The target is a carrier domain-containing protein from Leptospira; the sequence shown may be one domain of it.

Target sequence: MEDKVKQIMAKVFAVDISQITEAIAPGKLKAWDSIRHMKMILALEEEFGIEFEPEEIGQMLNLKLVLNILSEKV

Starting nanobody, the first parent sequence, with both chains numbered sequentially as shown: QVQLVESGGGLVQAGASLRLSCAASGSISSRPILEMGWYRQAPGKQRELVAAILTRFGIANYADSVKGRFTISRDRAKNMVYLQMNSLKPEDTAVYYCNFETLSYLELYDSWGQGTQVTVSS

Every structure, contact and outcome described here is computed, not measured, so each statement about binding is a prediction.

The L54F/T55V mutant changes two neighbors in the nanobody's second CDR loop. Leu54 becomes a bulkier aromatic, and Thr55 trades its hydroxyl for a methyl group. The parent sequence has no confident predicted pose, so neither old residue can be assigned a target contact. The mutant ranks worse in silico, and the parent sequence stays. It has no reliable pose either, so contacts cannot explain the drop.

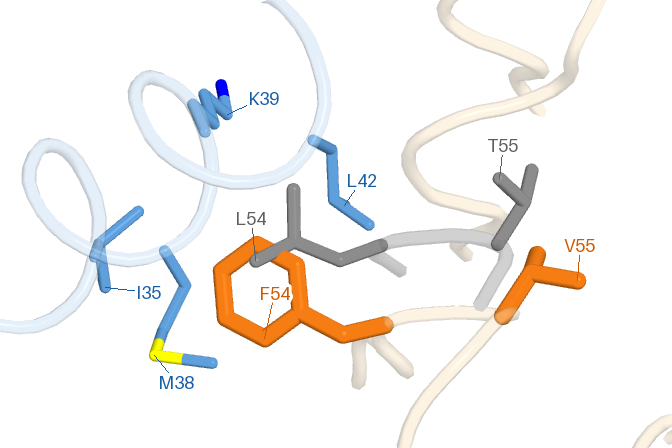
Close-up of L54F and T55V, old side chains gray and new ones orange, with the target's Ile35, Met38, Lys39 and Leu42 in blue. Dashes in these pictures mark polar contacts in a single prediction; the text goes by what most predictions agree on, which may be fewer bonds.

P32F/N61K puts an aromatic in place of Pro32 in the first CDR loop and a positive charge in place of Asn61 in the second. The contacts of both old residues are still undefined. Predicted affinity is lower than the parent's, and neither mutation is kept. With no dependable pose for the mutant, the cause stays open.

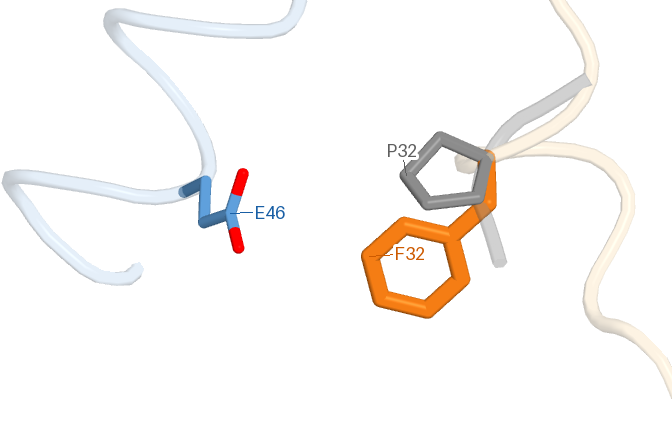
Close-up of P32F, with the old binder laid onto the new pose and the target's Glu46 drawn.

In R56T/E107D, Arg56 of the second CDR loop loses its charge and much of its length, while Glu107 of the third loop becomes the shorter, still acidic aspartate. What the old pair touches is again unknown. The mutant underperforms the parent sequence in silico and is set aside. Its own interface is not confidently placed, so the contacts give no reason.

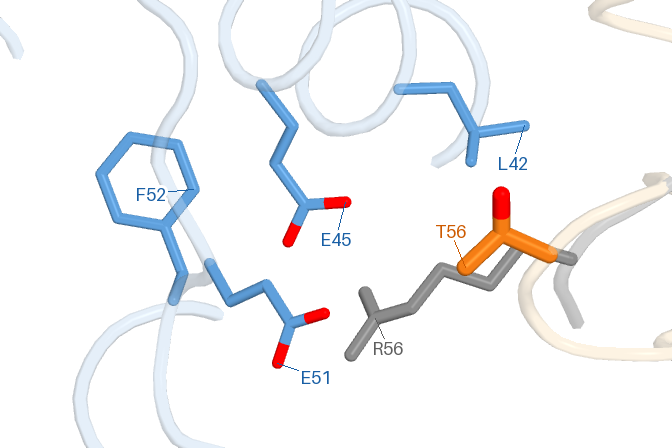
Close-up of R56T, with the target's Leu42, Glu45, Glu51 and Phe52 drawn.

P32S/L103F replaces the first loop's Pro32 with a small polar serine and the third loop's Leu103 with a larger aromatic. Neither old residue has an assignable contact. Predicted affinity increases, and both mutations are carried forward in a new parent sequence. This mutant has a confident pose: Phe103 packs against the target's Ile8, Ala43 and Glu46, while Ser32 only grazes Glu46. The wider hydrophobic surface of phenylalanine probably helps, though the two mutations are not separated.

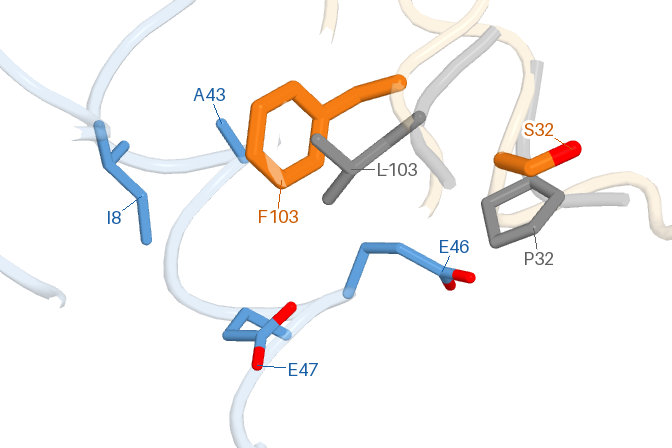
Close-up of L103F and P32S, with the target's Ile8, Ala43, Glu46 and Glu47 drawn.

The R56Y/E107W mutant swaps two charged residues for aromatics. In the parent sequence, Arg56 packs on the target's Leu42 and forms salt bridges with its Glu45 and Glu51; Glu107 packs on and pairs with the target's Lys11. The mutant ranks far worse, and the parent sequence is retained. The confident pose disappears. Tyr56 cannot supply the positive charge that faces two target glutamates, which may account for part of the loss.

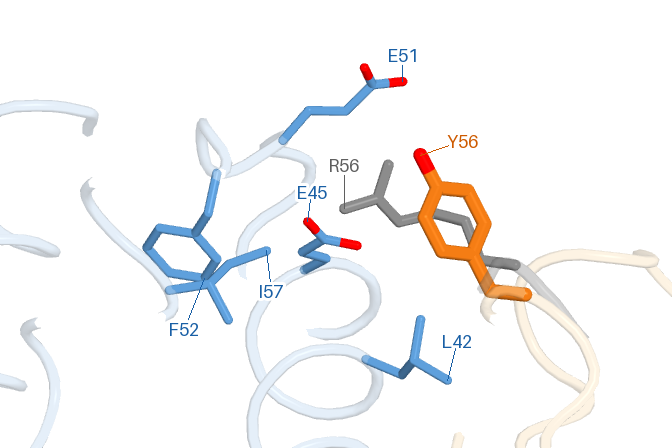
Close-up of R56Y, with the target's Leu42, Glu45, Glu51, Phe52 and Ile57 drawn.

S32R/L54F/L108F enlarges three side chains, one in each CDR loop. Ser32 lightly touches the target's Glu46, Leu54 packs on Met38 and Lys39, and Leu108 packs on Lys11. Predicted binding is reduced, and none of the three mutations is carried on. No trustworthy pose remains. The added bulk may fit poorly where the smaller residues sit, but the mutant cannot say which change matters most.

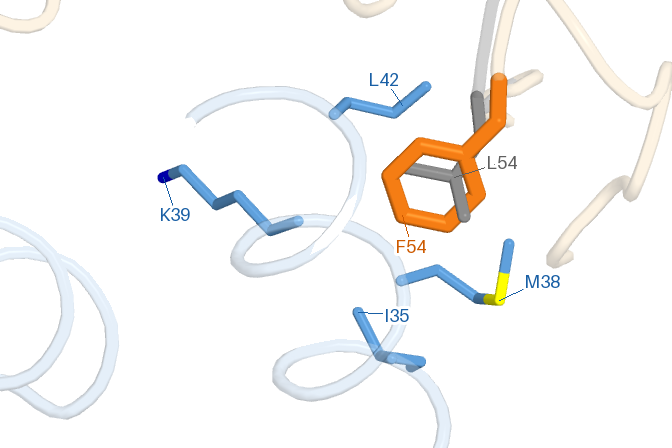
Close-up of L54F, with the target's Ile35, Met38, Lys39 and Leu42 drawn.

S104R/L108I alters two positions in the third CDR loop. Ser104 has no steady target contact, while Leu108 packs on the target's Lys11. Predicted affinity is essentially unchanged, and the parent sequence stays in place. Ile108 packs on Lys11 and Val12, Arg104 finds no steady partner, and the binder's Arg56 gains a hydrogen bond to the backbone of the target's Phe52. Isoleucine is as hydrophobic as leucine and similar in size, which probably explains why position 108 accepts it.

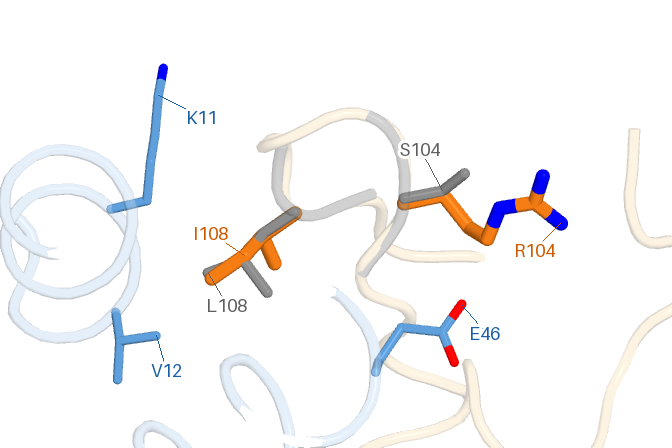
Close-up of L108I and S104R, with the target's Lys11, Val12 and Glu46 drawn.

L106G/L108E removes one hydrophobic side chain from the third CDR loop and makes another acidic. Leu106 packs on the target's Ile8 and Glu47, Leu108 on its Lys11. In silico the mutant falls far below the parent sequence, which is kept. The pose is no longer confident. Gly106 has no side chain with which to cover Ile8, a likely contributor, although L108E may share the blame.

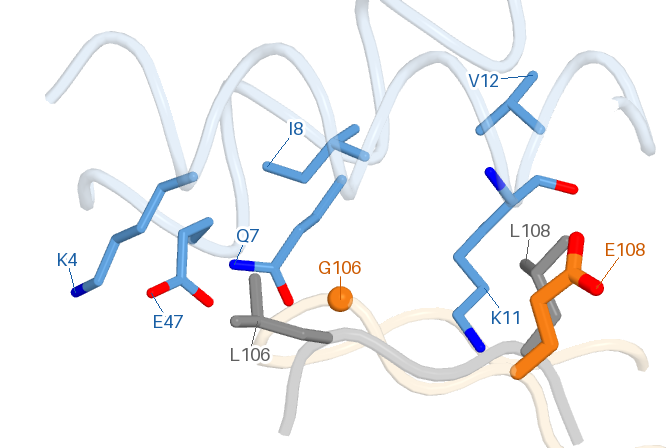
Close-up of L106G and L108E, the mutant laid onto the earlier design's pose, with the target's Lys4, Gln7, Ile8, Lys11, Val12 and Glu47 drawn.

S32P/F103L/S104T restores the starting residues at positions 32 and 103 and adds a methyl group at 104. Ser32 grazes the target's Glu46, Phe103 packs on Ile8, Ala43 and Glu46, and Ser104 has no steady contact. Predicted affinity decreases sharply, and the parent sequence keeps its serine and phenylalanine. The confident pose is lost as well. Leu103 offers less hydrophobic surface than phenylalanine, one plausible reason among three simultaneous changes.

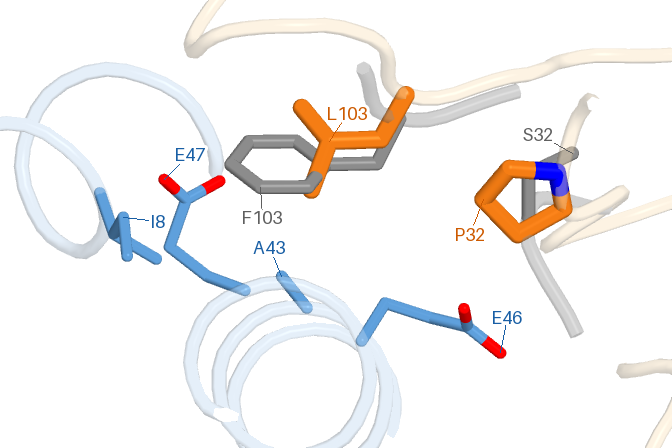
Close-up of F103L and S32P, with the target's Ile8, Ala43, Glu46 and Glu47 drawn.

R31L/L34I/R56L touches the first CDR loop twice and the second once. Arg31 forms a salt bridge with the target's Glu46, Leu34 packs on Leu42 and Ala43, and Arg56 packs on Leu42 while pairing with Glu45 and Glu51. The mutant ranks far worse, so the parent sequence is unchanged. No confident interface survives. Two positive charges facing an acidic part of the target are gone, probably a heavy cost, though L34I is not tested apart from them.

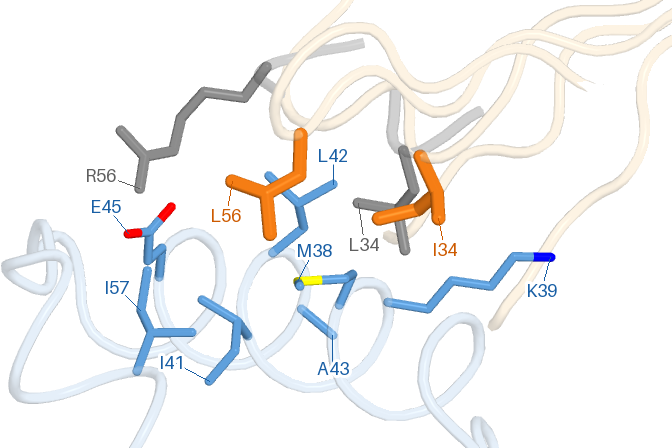
Close-up of R56L and L34I, with the target's Met38, Lys39, Ile41, Leu42, Ala43, Glu45 and Ile57 drawn.

S32P/T55S/E101D spreads three modest changes over the three CDR loops. Ser32 just reaches the target's Glu46, Thr55 has no steady contact, and Glu101 forms a salt bridge with Lys39. Predicted binding is greatly reduced, and none of the mutations is adopted. The pose is not confident. Asp101 keeps the negative charge but is shorter, so it may reach Lys39 less well; the return of Pro32 could matter too.

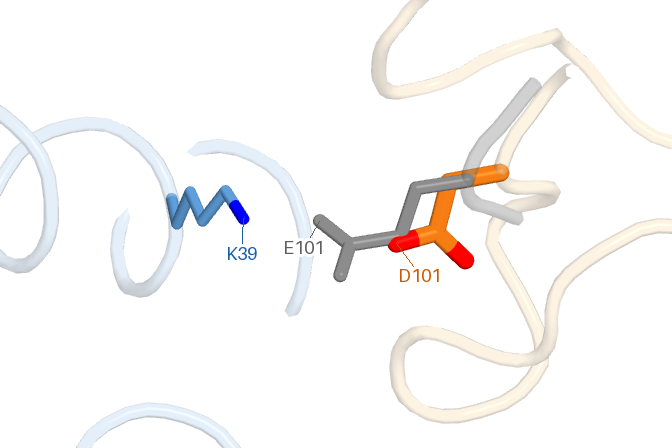
Close-up of E101D, with the target's Lys39 drawn.

L34Q/E107R makes a hydrophobic residue of the first CDR loop polar and reverses a charge in the third. Leu34 packs on the target's Leu42 and Ala43; Glu107 packs on and pairs with Lys11. The mutant ranks level with the parent sequence, which is not replaced. Gln34 hydrogen-bonds to the backbone of Lys39 and packs on Lys39 and Leu42, while Arg107 has no steady contact. Binder residues Arg31 and Arg56 gain packing on Glu45, and Ser32 on Glu46, as Phe103 loses its packing on Glu46. The new contacts may offset the lost ones.

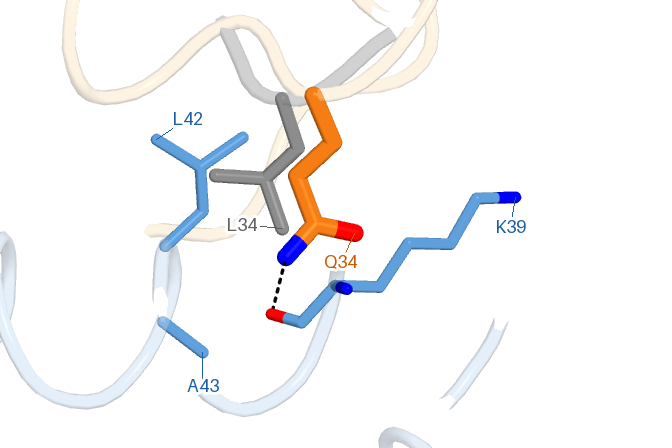
Close-up of L34Q, with the target's Lys39, Leu42 and Ala43 drawn.

R31Q/L54F/E107Y changes one residue in each CDR loop. Arg31 pairs with the target's Glu46, Leu54 packs on Met38 and Lys39, and Glu107 packs on and pairs with Lys11. The mutant vastly underperforms the parent sequence, which stays. Its pose cannot be trusted. Gln31 is polar but uncharged, so it cannot replace the salt bridge to Glu46; how much L54F and E107Y add is unresolved.

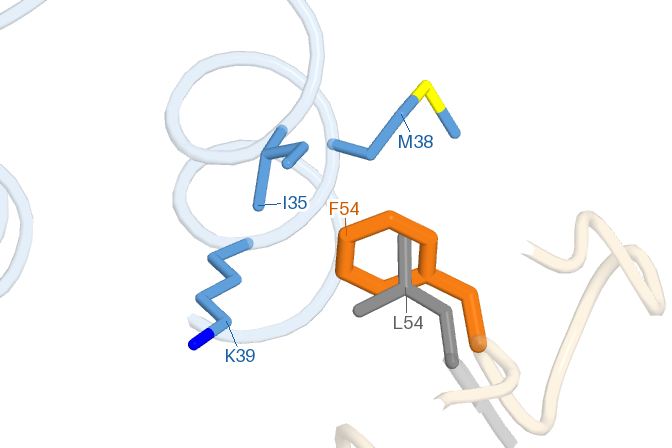
Close-up of L54F, with the target's Ile35, Met38 and Lys39 drawn.

F57L/D110N trades an aromatic for a smaller hydrophobic residue in the second CDR loop and neutralizes an acid in the third. The binder's Phe57 packs on the target's Met38, Leu42 and Ile57; Asp110 has no steady contact. The mutant outperforms the parent sequence in silico, and both mutations are carried forward. Leu57 still packs on Met38 and Leu42 but not on Ile57, and Asn110 remains without a steady contact. Arg56 shifts its packing from Leu42 to Glu51. These contacts do not clearly explain the gain.

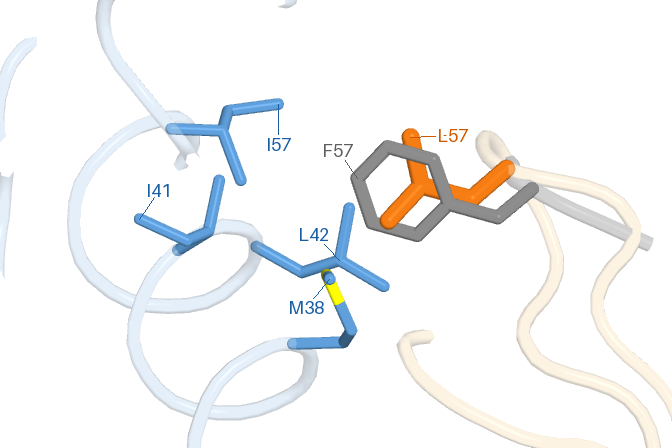
Close-up of F57L, with the target's Met38, Ile41, Leu42 and Ile57 drawn.

R31L/L54R removes a positive charge from the first CDR loop and adds one to the second. In the current parent sequence, Arg31 hydrogen-bonds to the backbone of the target's Glu45 and Ile50 and packs on Glu46 and Gly49; Leu54 packs on Met38, Lys39 and Leu42. Predicted affinity is far lower, and the parent sequence holds. The confident pose vanishes. The hydrocarbon side chain of Leu31 cannot form those hydrogen bonds, a probable part of the loss, with L54R a second suspect.

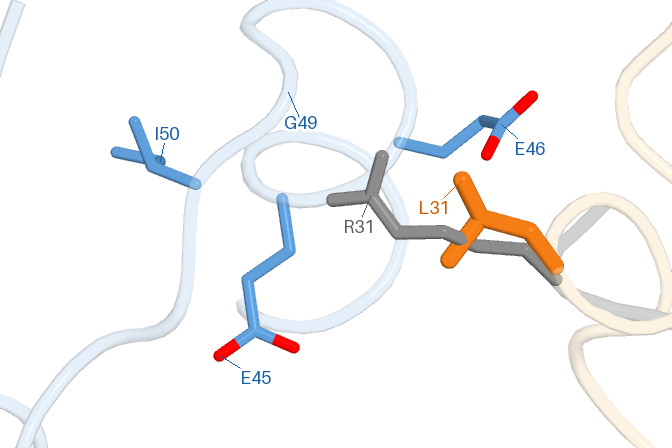
Close-up of R31L, the mutant laid onto the earlier design's pose, with the target's Glu45, Glu46, Gly49 and Ile50 drawn.

L34I/L106V/L108G alters three leucines, one in the first CDR loop and two in the third. Leu34 packs on the target's Leu42 and Ala43, Leu106 on Ile8 and Glu47, and Leu108 on Lys11 and Val12. The mutant ranks far worse than the parent sequence, and all three leucines remain. No reliable pose is left. Gly108 lacks a side chain to cover Lys11 and Val12, a likely weakness, but the effects of the three mutations are mixed.

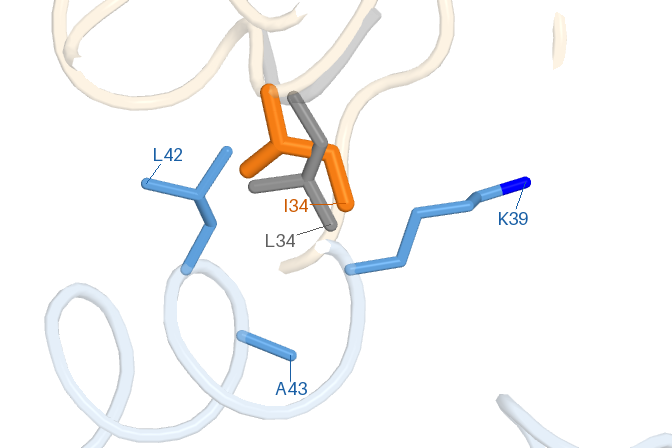
Close-up of L34I, with the target's Lys39, Leu42 and Ala43 drawn.

L54T/L108R puts polar side chains at two hydrophobic positions, in the second and third CDR loops. Leu54 packs on the target's Met38, Lys39 and Leu42; Leu108 packs on Lys11 and Val12. Predicted binding drops steeply, and the parent sequence keeps both leucines. The pose is not confident. Both sites probably lose hydrophobic cover, though the mutant does not show which loss weighs more.

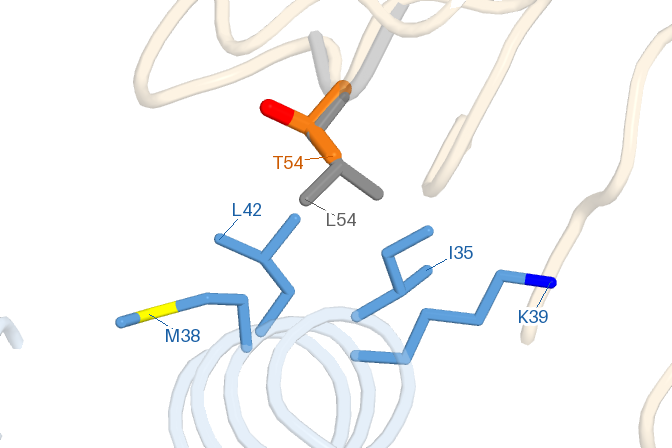
Close-up of L54T, the mutant laid onto the earlier design's pose, with the target's Ile35, Met38, Lys39 and Leu42 drawn.

T102I/Y105G makes one position of the third CDR loop more hydrophobic and strips another of its side chain. Neither Thr102 nor Tyr105 has a steady target contact. Predicted affinity is higher, and the mutant becomes the parent sequence. Ile102 and Gly105 also lack steady contacts, but changes appear elsewhere: Ser32 hydrogen-bonds to the target's Glu46, Glu101 packs on Lys39, and Leu106 forms a hydrogen bond to Lys11 through its backbone. Any benefit is therefore probably indirect, perhaps through the shape of the loop.

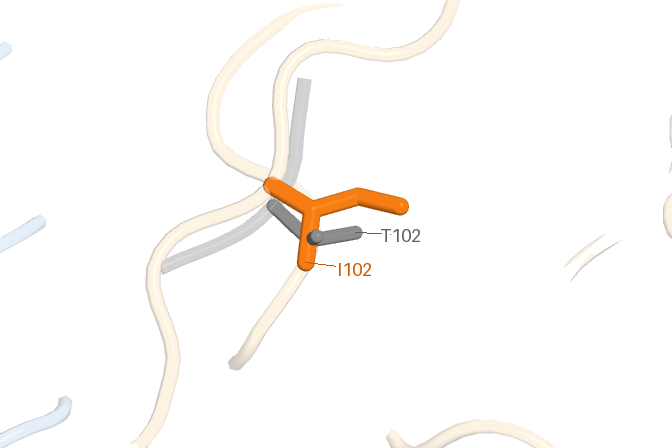
Close-up of T102I, with no target residue close enough to be drawn.

E35D/T55S/S104R shortens an acid in the first CDR loop, trims a methyl group in the second and adds a positive charge in the third. Glu35 packs on and pairs with the target's Lys39, Thr55 has no steady contact, and Ser104 grazes Glu46. The mutant ranks better, and all three mutations enter the parent sequence. Asp35 keeps both the packing and the salt bridge, Ser55 lightly meets Leu42, and Arg104 still only grazes Glu46, while Arg56 loses its packing on Glu45. The contacts do not clearly account for the improvement.

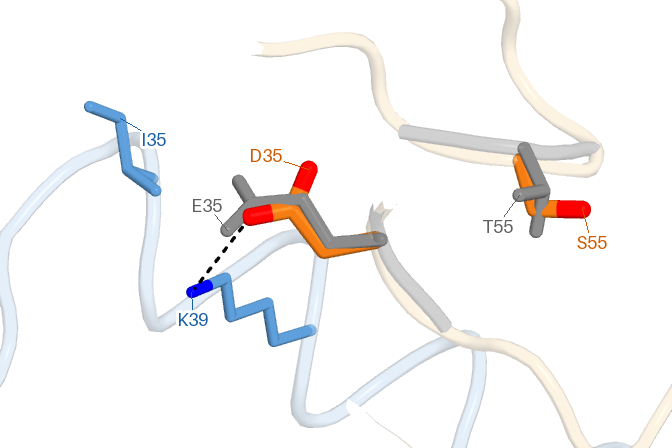
Close-up of E35D and T55S, with the target's Ile35 and Lys39 drawn.

This last mutant is the overall best. It ranks far better than the starting nanobody and has a confident predicted interface.

Final sequence: QVQLVESGGGLVQAGASLRLSCAASGSISSRSILDMGWYRQAPGKQRELVAAILSRLGIANYADSVKGRFTISRDRAKNMVYLQMNSLKPEDTAVYYCNFEIFRGLELYNSWGQGTQVTVSS

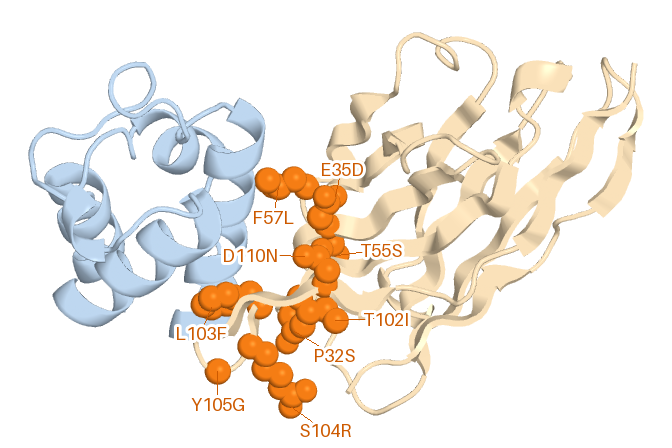
The whole final complex, target pale blue and binder pale orange, with the side chains that differ from the start shown as orange spheres.

The predictions favor a binder that combines hydrophobic packing with well-placed charges. Against the target's Glu45, Glu46 and Glu51, arginine is favored at positions 31 and 56: every mutant that replaces either one ranks worse, though always alongside other mutations. Against Lys39, acids at 35 and 101 form salt bridges. Aspartate serves at 35, while E101D appears only in a failing combination.

For the hydrophobic surface, the predictions favor leucine at 54, over Met38, Lys39 and Leu42; phenylalanine, threonine and arginine all appear there in mutants that lose ground. Leu57 suits the same region. Phe103 covers Ile8 and Ala43, and Leu106 packs beside it on Ile8, where glycine and valine occur only in losing mutants. Position 108 accepts leucine or isoleucine over Lys11, but not, in the combinations tried, phenylalanine, glycine or a charged residue.

Some positions look more forgiving. Gln34 is tolerated alongside E107R, which also suggests that the salt bridge from Glu107 to Lys11 is dispensable. Serine is favored over proline at 32, and serine at 55 appears in both a losing and a winning mutant, so its own effect is unsettled. Above all, the predictions advise against removing the arginines at 31 and 56 or placing polar side chains where leucines 54 and 108 pack.